# A nanobody against a Pedobacter sigma-70 region 2 protein

The target is an RNA polymerase sigma-70 region 2 domain-containing protein from an unclassified Pedobacter.

Target sequence, possibly a single domain of the protein: MENQSSFVLMYRTYAAPLYGVILKWVTKEDEAKQILEETFVQAWNSRDSLPIHQLKQFSQLHLIAKRLSKRYLVN

Starting nanobody, numbered sequentially like the target: QVQLQESGGGLVQPGGSLRLSCAASGTDVRIASLGWYRQAPGKERELVASIYPGDYKFYAESVEGRFTISRDNVKNTLYLQMNSLKPEDTAMYYCRDFDDDSWGQGTQVTVSS

The two are predicted to dock like this:
């Protein structure tokens, strides 16, 4: 319960702002949704090394999403 | 190309306030991913506040409740309102565009009695 609440809280806190950022890089909604999902999967899989404070947590999510978006832009 | 110019720094007494400005060109602050960093002498540059599309804002623990990041879409300008300033806030303050990885030249804030 507590672990599921922590993931749900992370998603609820960050998904909307992160999706808005991703849409600046990738205009197709299907691709943007995929990047968003993959970003949270990678963040959750590495959560032991995730920063504690929201400022740095979102910076890490942004970095992951930016890296993933390059796979859709490079052709 | 993105150009950023900070202003509004100065000398202020502890407990005082300052508002920093970052005038932007080559980017639209309405939808940009932007942040304020600071660097004290002998220390690494640190992120203190950030703002993302949709007005989502984040703050470092050391400044939360005292600093407010904001933007004026008409003036294309990013702001940092700094209240209840402490000597530990003394630093060169920089704005950054995360998407273009662009930096301003910095503005000095000195908090001293």
């Amino acid at each position: 319960m507590e672990n599921q609440s922590s993931f749900v809280l992370m998603y609820r806190t960050y998904a909307a702002p992160l999706y808005g950022v991703i849409l600046k890089w990738v205009t197709k909604e299907d691709e943007a949704k995929q990047i968003l999902e993959e970003t949270f999967v990678q963040a959750w899989n590495s959560r032991d090394s995730l920063p504690i404070h929201q400022l740095k947590q979102f910076s890490q999510l942004h970095l992951i999403a930016k890296r993933l978006s390059k796979r859709y832009l490079v052709n | 190309q993105v150009q950023l110019q900070e202003s509004g720094g100065g000398l202020v007494q502890p407990g005082g306030s300052l508002r920093l400005s970052c005038a932007a060109s080559g980017t639209d602050v309405r939808i940009a991913s932007l942040g304020w960093y600071r660097q004290a002498p002998g220390k690494e540059r640190e992120l203190v506040a950030s703002i993302y599309p949709g007005d989502y804002k984040f703050y470092a623990e050391s400044v939360e409740g005292r600093f407010t990041i904001s933007r004026d879409n008409v003036k294309n300008t990013l702001y940092l309102q700094m209240n209840s300033l402490k000597p530990e806030d003394t630093a060169m303050y920089y704005c950054r565009d995360f998407d273009d990885d662009s930096w301003g030249q910095g503005t000095q804030v000195t908090v001293s009695s």

All structures here are computed, and each effect comes from comparing predictions, not from measurement.

## CDR2 and the target's helices

The first step is Phe58Leu, in the binder's CDR2, where the phenylalanine rests against target Tyr14, Gln54, Leu55 and the target's own Phe58. The modelled interaction gets stronger, and the variant becomes the running best.

Leucine keeps all these partners except Tyr14. Binder Ser33 gains packing and a hydrogen bond with target His62, and binder Tyr56 reaches target Phe58, while binder Tyr59 loses its backbone hydrogen bond to target His53. The smaller side chain may let its neighbours settle closer.

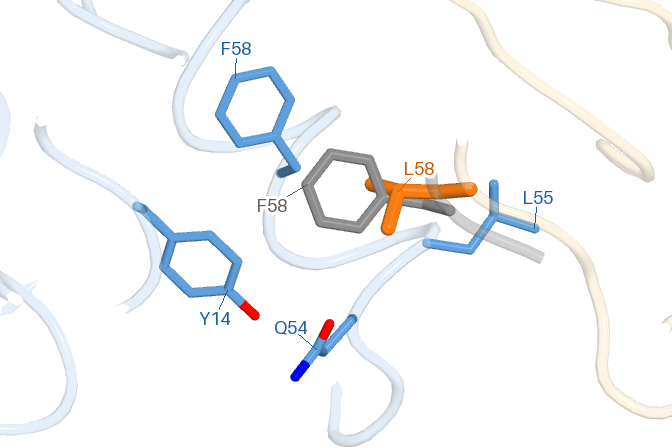
Phe58Leu beside target Tyr14, Gln54, Leu55 and Phe58, with the old side chain gray, the new one orange and the target's residues blue. Here and below, any dashes link polar atoms that lie close in one sampled model; only those that persist from model to model count as bonds in the text.

Pro53Gly replaces a CDR2 ring that lies against target Val21 and Lys24. The modelled interaction weakens, so proline stays. Glycine only grazes those residues, binder Ile31 and Ser33 lose their hydrogen bonds to Lys24, and binder Tyr52 leaves Val21. Less bulk and a freer backbone probably unsettle the whole patch.

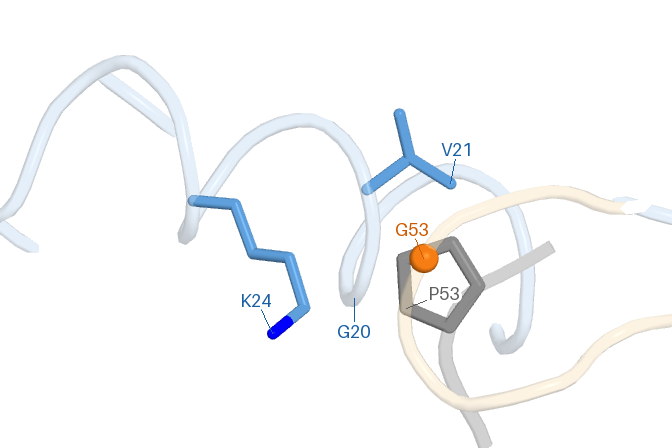
Pro53Gly with target Gly20, Val21 and Lys24.

Tyr59Ser alters a CDR2 residue that now only brushes target His53 and Leu55. The modelled interaction is about the same, and the substitution is not kept. Serine is just as marginally involved, which suggests that the ring contributes little here.

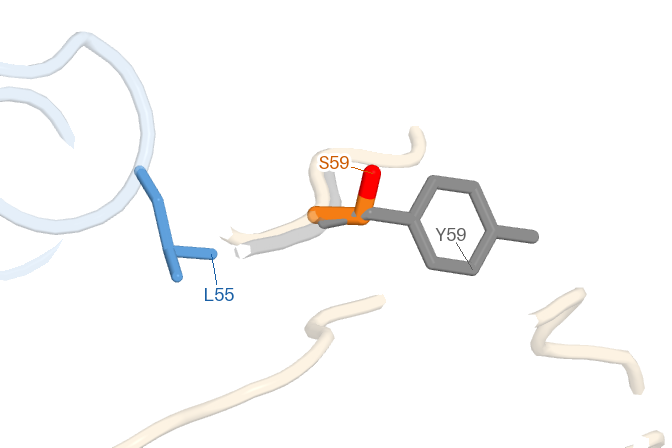
Tyr59Ser near target Leu55.

## The CDR3 backbone

Phe98Leu changes a binder residue that forms a backbone hydrogen bond with target Lys66. The result is a stronger modelled interaction, and Leu98 joins Leu58 in the running best. The backbone bond persists, while binder Ser33 gives up its contacts with target His62. These changes do not explain the gain.

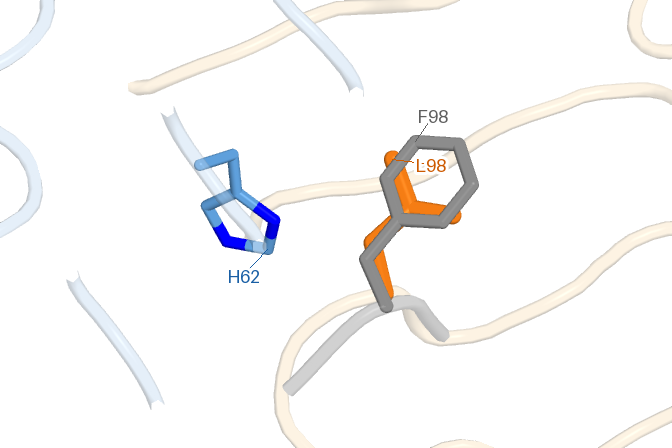
Phe98Leu near target His62.

## The nonpolar surface around target Val21 and Phe58

Tyr56His exchanges a CDR2 ring that sits against target Pro17 and Phe58. The modelled interaction becomes much weaker, and tyrosine is retained. Histidine holds on to Pro17 alone. Its smaller, more polar ring seems less able to span the two nonpolar side chains.

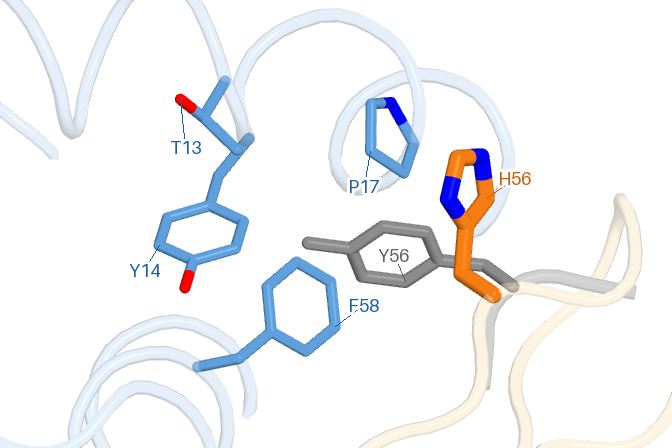
Tyr56His among target Thr13, Tyr14, Pro17 and Phe58.

Pro53Val returns to the binder proline that touches target Val21 and Lys24. This strengthens the modelled interaction, and the running best now carries Pro53Val/Phe58Leu/Phe98Leu.

Valine keeps both contacts and adds target Gly20. A glycine leaves a shallow hollow on a helix, which a branched side chain can plausibly fill. Read alongside Pro53Gly, the step suggests that nonpolar volume counts for more here than the proline ring itself.

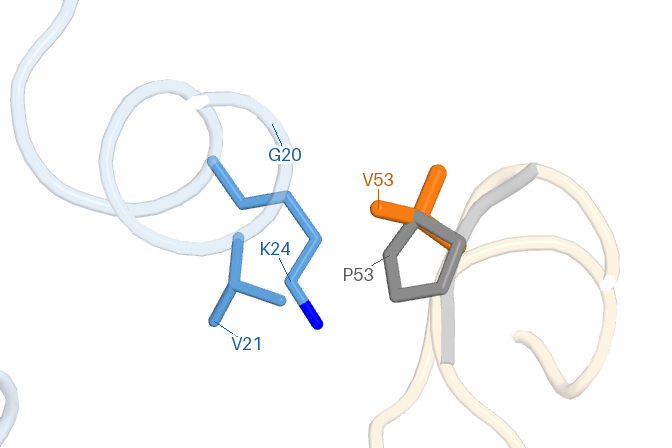
Pro53Val with target Gly20, Val21 and Lys24.

Leu58Met replaces the binder leucine lodged against target Gln54, Leu55 and Phe58. With methionine the modelled interaction is weaker, so leucine remains. The Gln54 contact goes, and binder Tyr56 parts from target Phe58, although binder Glu61 now meets target His53. A longer, more flexible chain may support the surrounding packing less well.

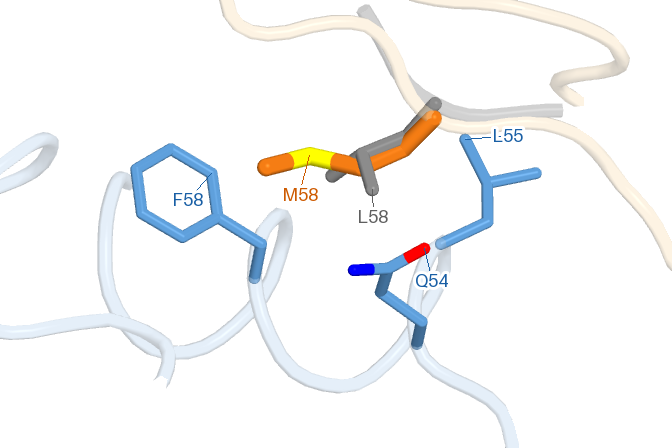
Leu58Met against target Gln54, Leu55 and Phe58.

Tyr52Ser removes a CDR2 ring in contact with target Val21, Phe58 and His62. The modelled interaction weakens sharply, and the running best stands. The variant cannot be placed on the target with confidence, so its contacts are unknown. Serine is presumably too short to bridge these residues.

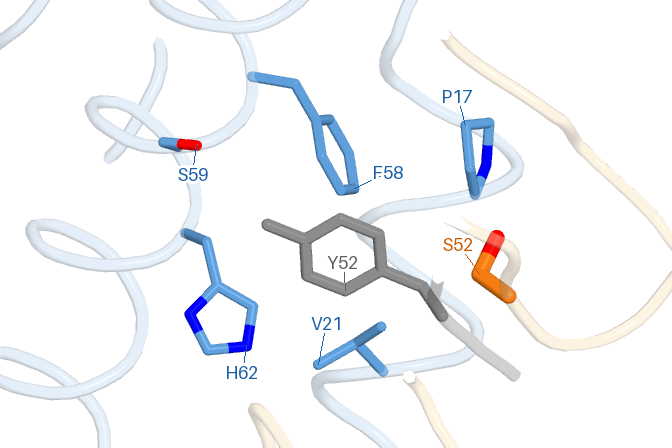
Tyr52Ser with target Pro17, Val21, Phe58, Ser59 and His62.

## The polar network at target Lys24

Asp99Asn neutralizes a CDR3 residue that forms a salt bridge with target Lys24, leans on Trp25 and hydrogen-bonds to His62. A weaker modelled interaction follows, and aspartate is kept.

Asparagine makes only glancing contact with target Trp25, His62 and Lys66. Binder Ser33 gains a hydrogen bond to His62, but both it and binder Ile31 lose theirs to Lys24, and binder Leu98 loses its bond to Lys66. Since the two side chains are similar in size, the charge probably matters, perhaps by holding Lys24 where CDR1 can reach it.

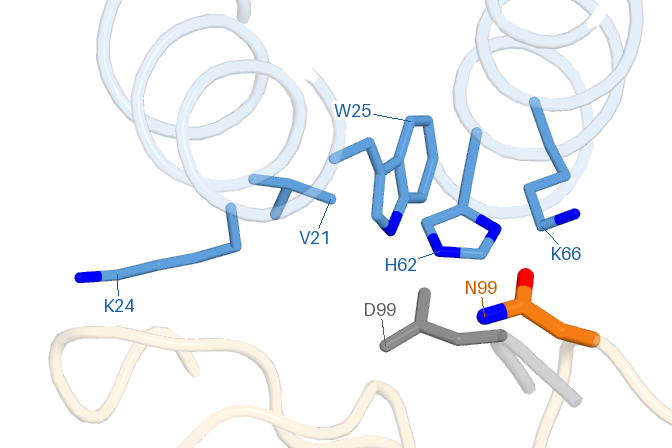
Asp99Asn among target Val21, Lys24, Trp25, His62 and Lys66.

## Side-chain shape in CDR1 and CDR2

Leu58Ile puts an isomer in place of the binder leucine that meets target Gln54, Leu55 and Phe58. The modelled interaction gets much weaker, and the substitution is dropped. Isoleucine touches the same residues, so the contacts offer no explanation. Branching next to the backbone may fit poorly at a site that prefers leucine to phenylalanine and methionine as well.

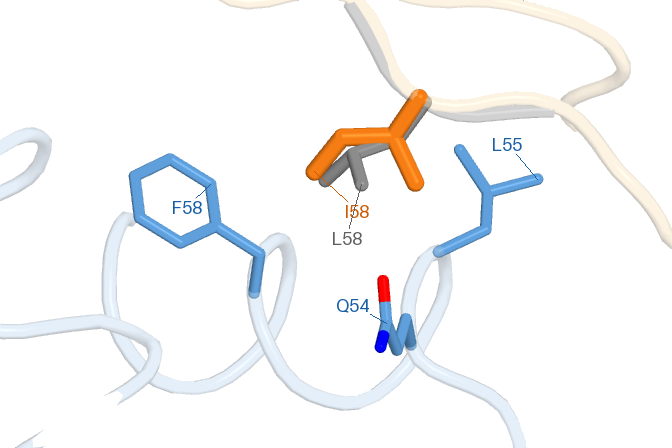
Leu58Ile against target Gln54, Leu55 and Phe58.

Ser33Ile, in CDR1, replaces a serine hydrogen-bonded to target Lys24. It greatly weakens the modelled interaction, and serine stays.

Isoleucine presses against target Val21, Lys24 and His62. Binder Tyr52 and Asp99 gain hydrogen bonds to target His62 and Trp25 respectively, and binder Glu61 touches target His53. However, the serine's bond is gone, and target Lys66 loses both its hydrogen bond with binder Leu98 and its salt bridge with binder Asp101. The added contacts apparently cannot make up for these polar links to the lysines.

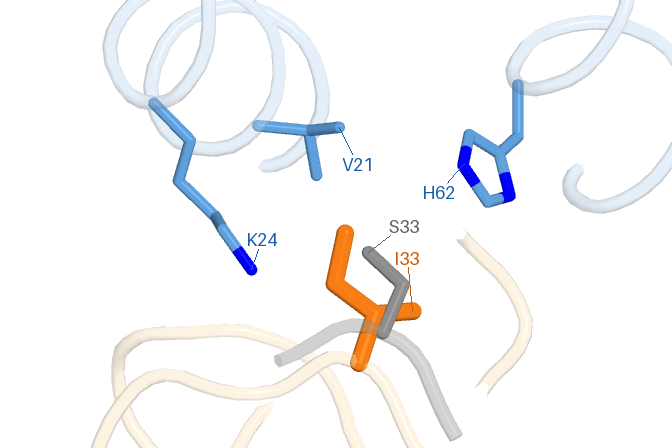
Ser33Ile with target Val21, Lys24 and His62.

Gly54Lys adds a long, charged side chain at a CDR2 position with no lasting target contact. The modelled interaction is essentially unchanged, and the running best keeps glycine. Lysine finds no steady partner either, and likely points into solvent.

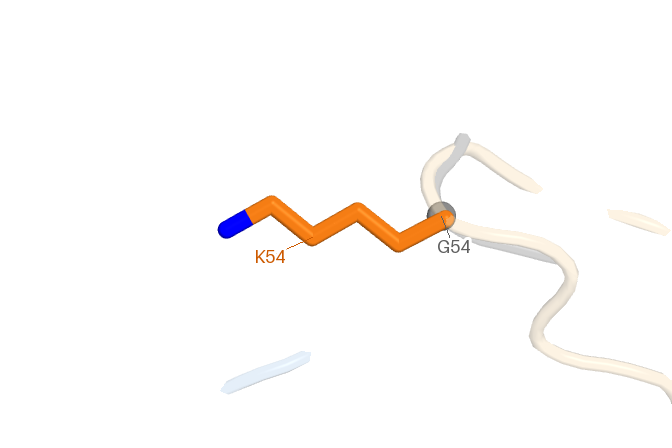
Gly54Lys, with no target residue near enough to be drawn.

Tyr52Ala trims to a methyl group the binder side chain that spans target Val21, Phe58 and His62. The modelled interaction is far weaker, so tyrosine remains. Alanine scarcely reaches Val21 and Phe58, and binder Val53 loses its packing against target Lys24. Serine and alanine both fare badly, which points to a need for the large ring.

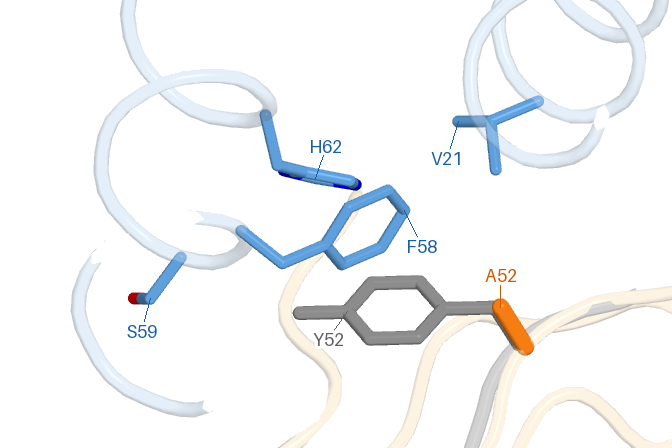
Tyr52Ala with target Val21, Phe58, Ser59 and His62.

## CDR3 beside target Lys24 and Trp25

Asp99Tyr puts an aromatic ring where the binder's aspartate engages target Lys24, Trp25 and His62. The modelled interaction loses much of its strength, and the variant is set aside. No reliable binding arrangement emerges. Loss of the charge is a likely cause, possibly compounded by bulk.

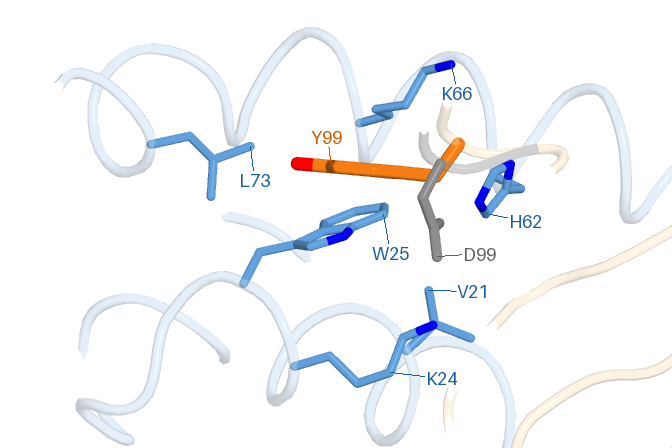
Asp99Tyr laid onto the earlier design's pose, with target Val21, Lys24, Trp25, His62, Lys66 and Leu73.

Asp99Leu gives the same binder position an aliphatic side chain in place of the acid paired with target Lys24. Here too the modelled interaction is much weaker, and aspartate stays. The variant's placement is uncertain. All three replacements lack the charge, and asparagine may cost least because it remains small and polar.

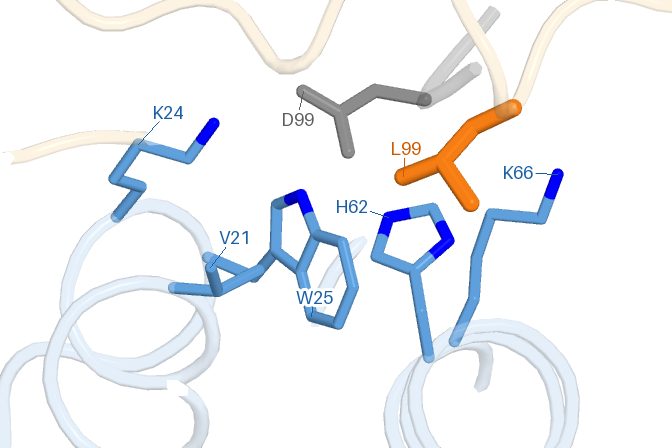
Asp99Leu laid onto the earlier design's pose, with target Val21, Lys24, Trp25, His62 and Lys66.

## The base of CDR2

Ser50Tyr enlarges a binder residue that only skims target Leu55. The modelled interaction becomes far weaker, leaving the running best as it is. The prediction settles on no trustworthy complex. A light contact need not mean spare room, and the ring may crowd the target or neighbouring binder side chains.

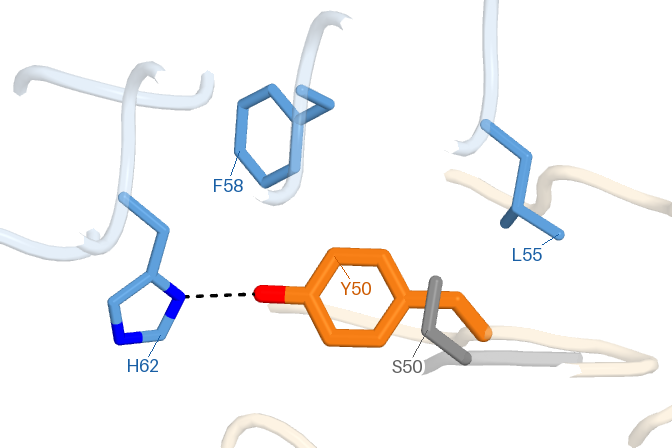
Ser50Tyr near target Leu55, Phe58 and His62.

## The interface as a whole

The best design overall is Pro53Val/Phe58Leu/Phe98Leu. Its modelled interaction is much stronger than that of the starting nanobody, and its interface is predicted with confidence.

Final sequence: QVQLQESGGGLVQPGGSLRLSCAASGTDVRIASLGWYRQAPGKERELVASIYVGDYKLYAESVEGRFTISRDNVKNTLYLQMNSLKPEDTAMYYCRDLDDDSWGQGTQVTVSS

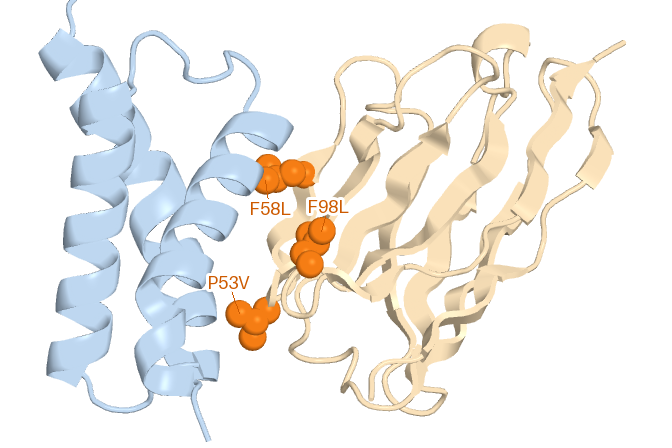
The final complex, with the target pale blue, the binder pale orange and the side chains of Pro53Val/Phe58Leu/Phe98Leu as orange spheres.

The predictions favor a binder whose CDR2 closely fits the target's nonpolar surface. Binder Tyr52 covers target Val21, Phe58 and His62, and binder Tyr56 links target Pro17 and Phe58. Valine suits binder position 53, over target Gly20. Leucine is the best residue tried at binder position 58, where it shares target Leu55 with framework Leu47.

They also favor polar partners for the target's lysines. Lys24 takes an acid at binder position 99, a small hydroxyl side chain at 33 and the backbone of Ile31. Lys66 takes binder Asp101 and the backbone at 98, where leucine is preferred to phenylalanine.

Binder positions 54 and 59 each tolerate the one substitution tried. The predictions argue against shrinking the tyrosines at 52 and 56, removing the side chain at 53, neutralizing 99, adding bulk at 33 or 50, and treating similar hydrophobic residues as interchangeable at 58.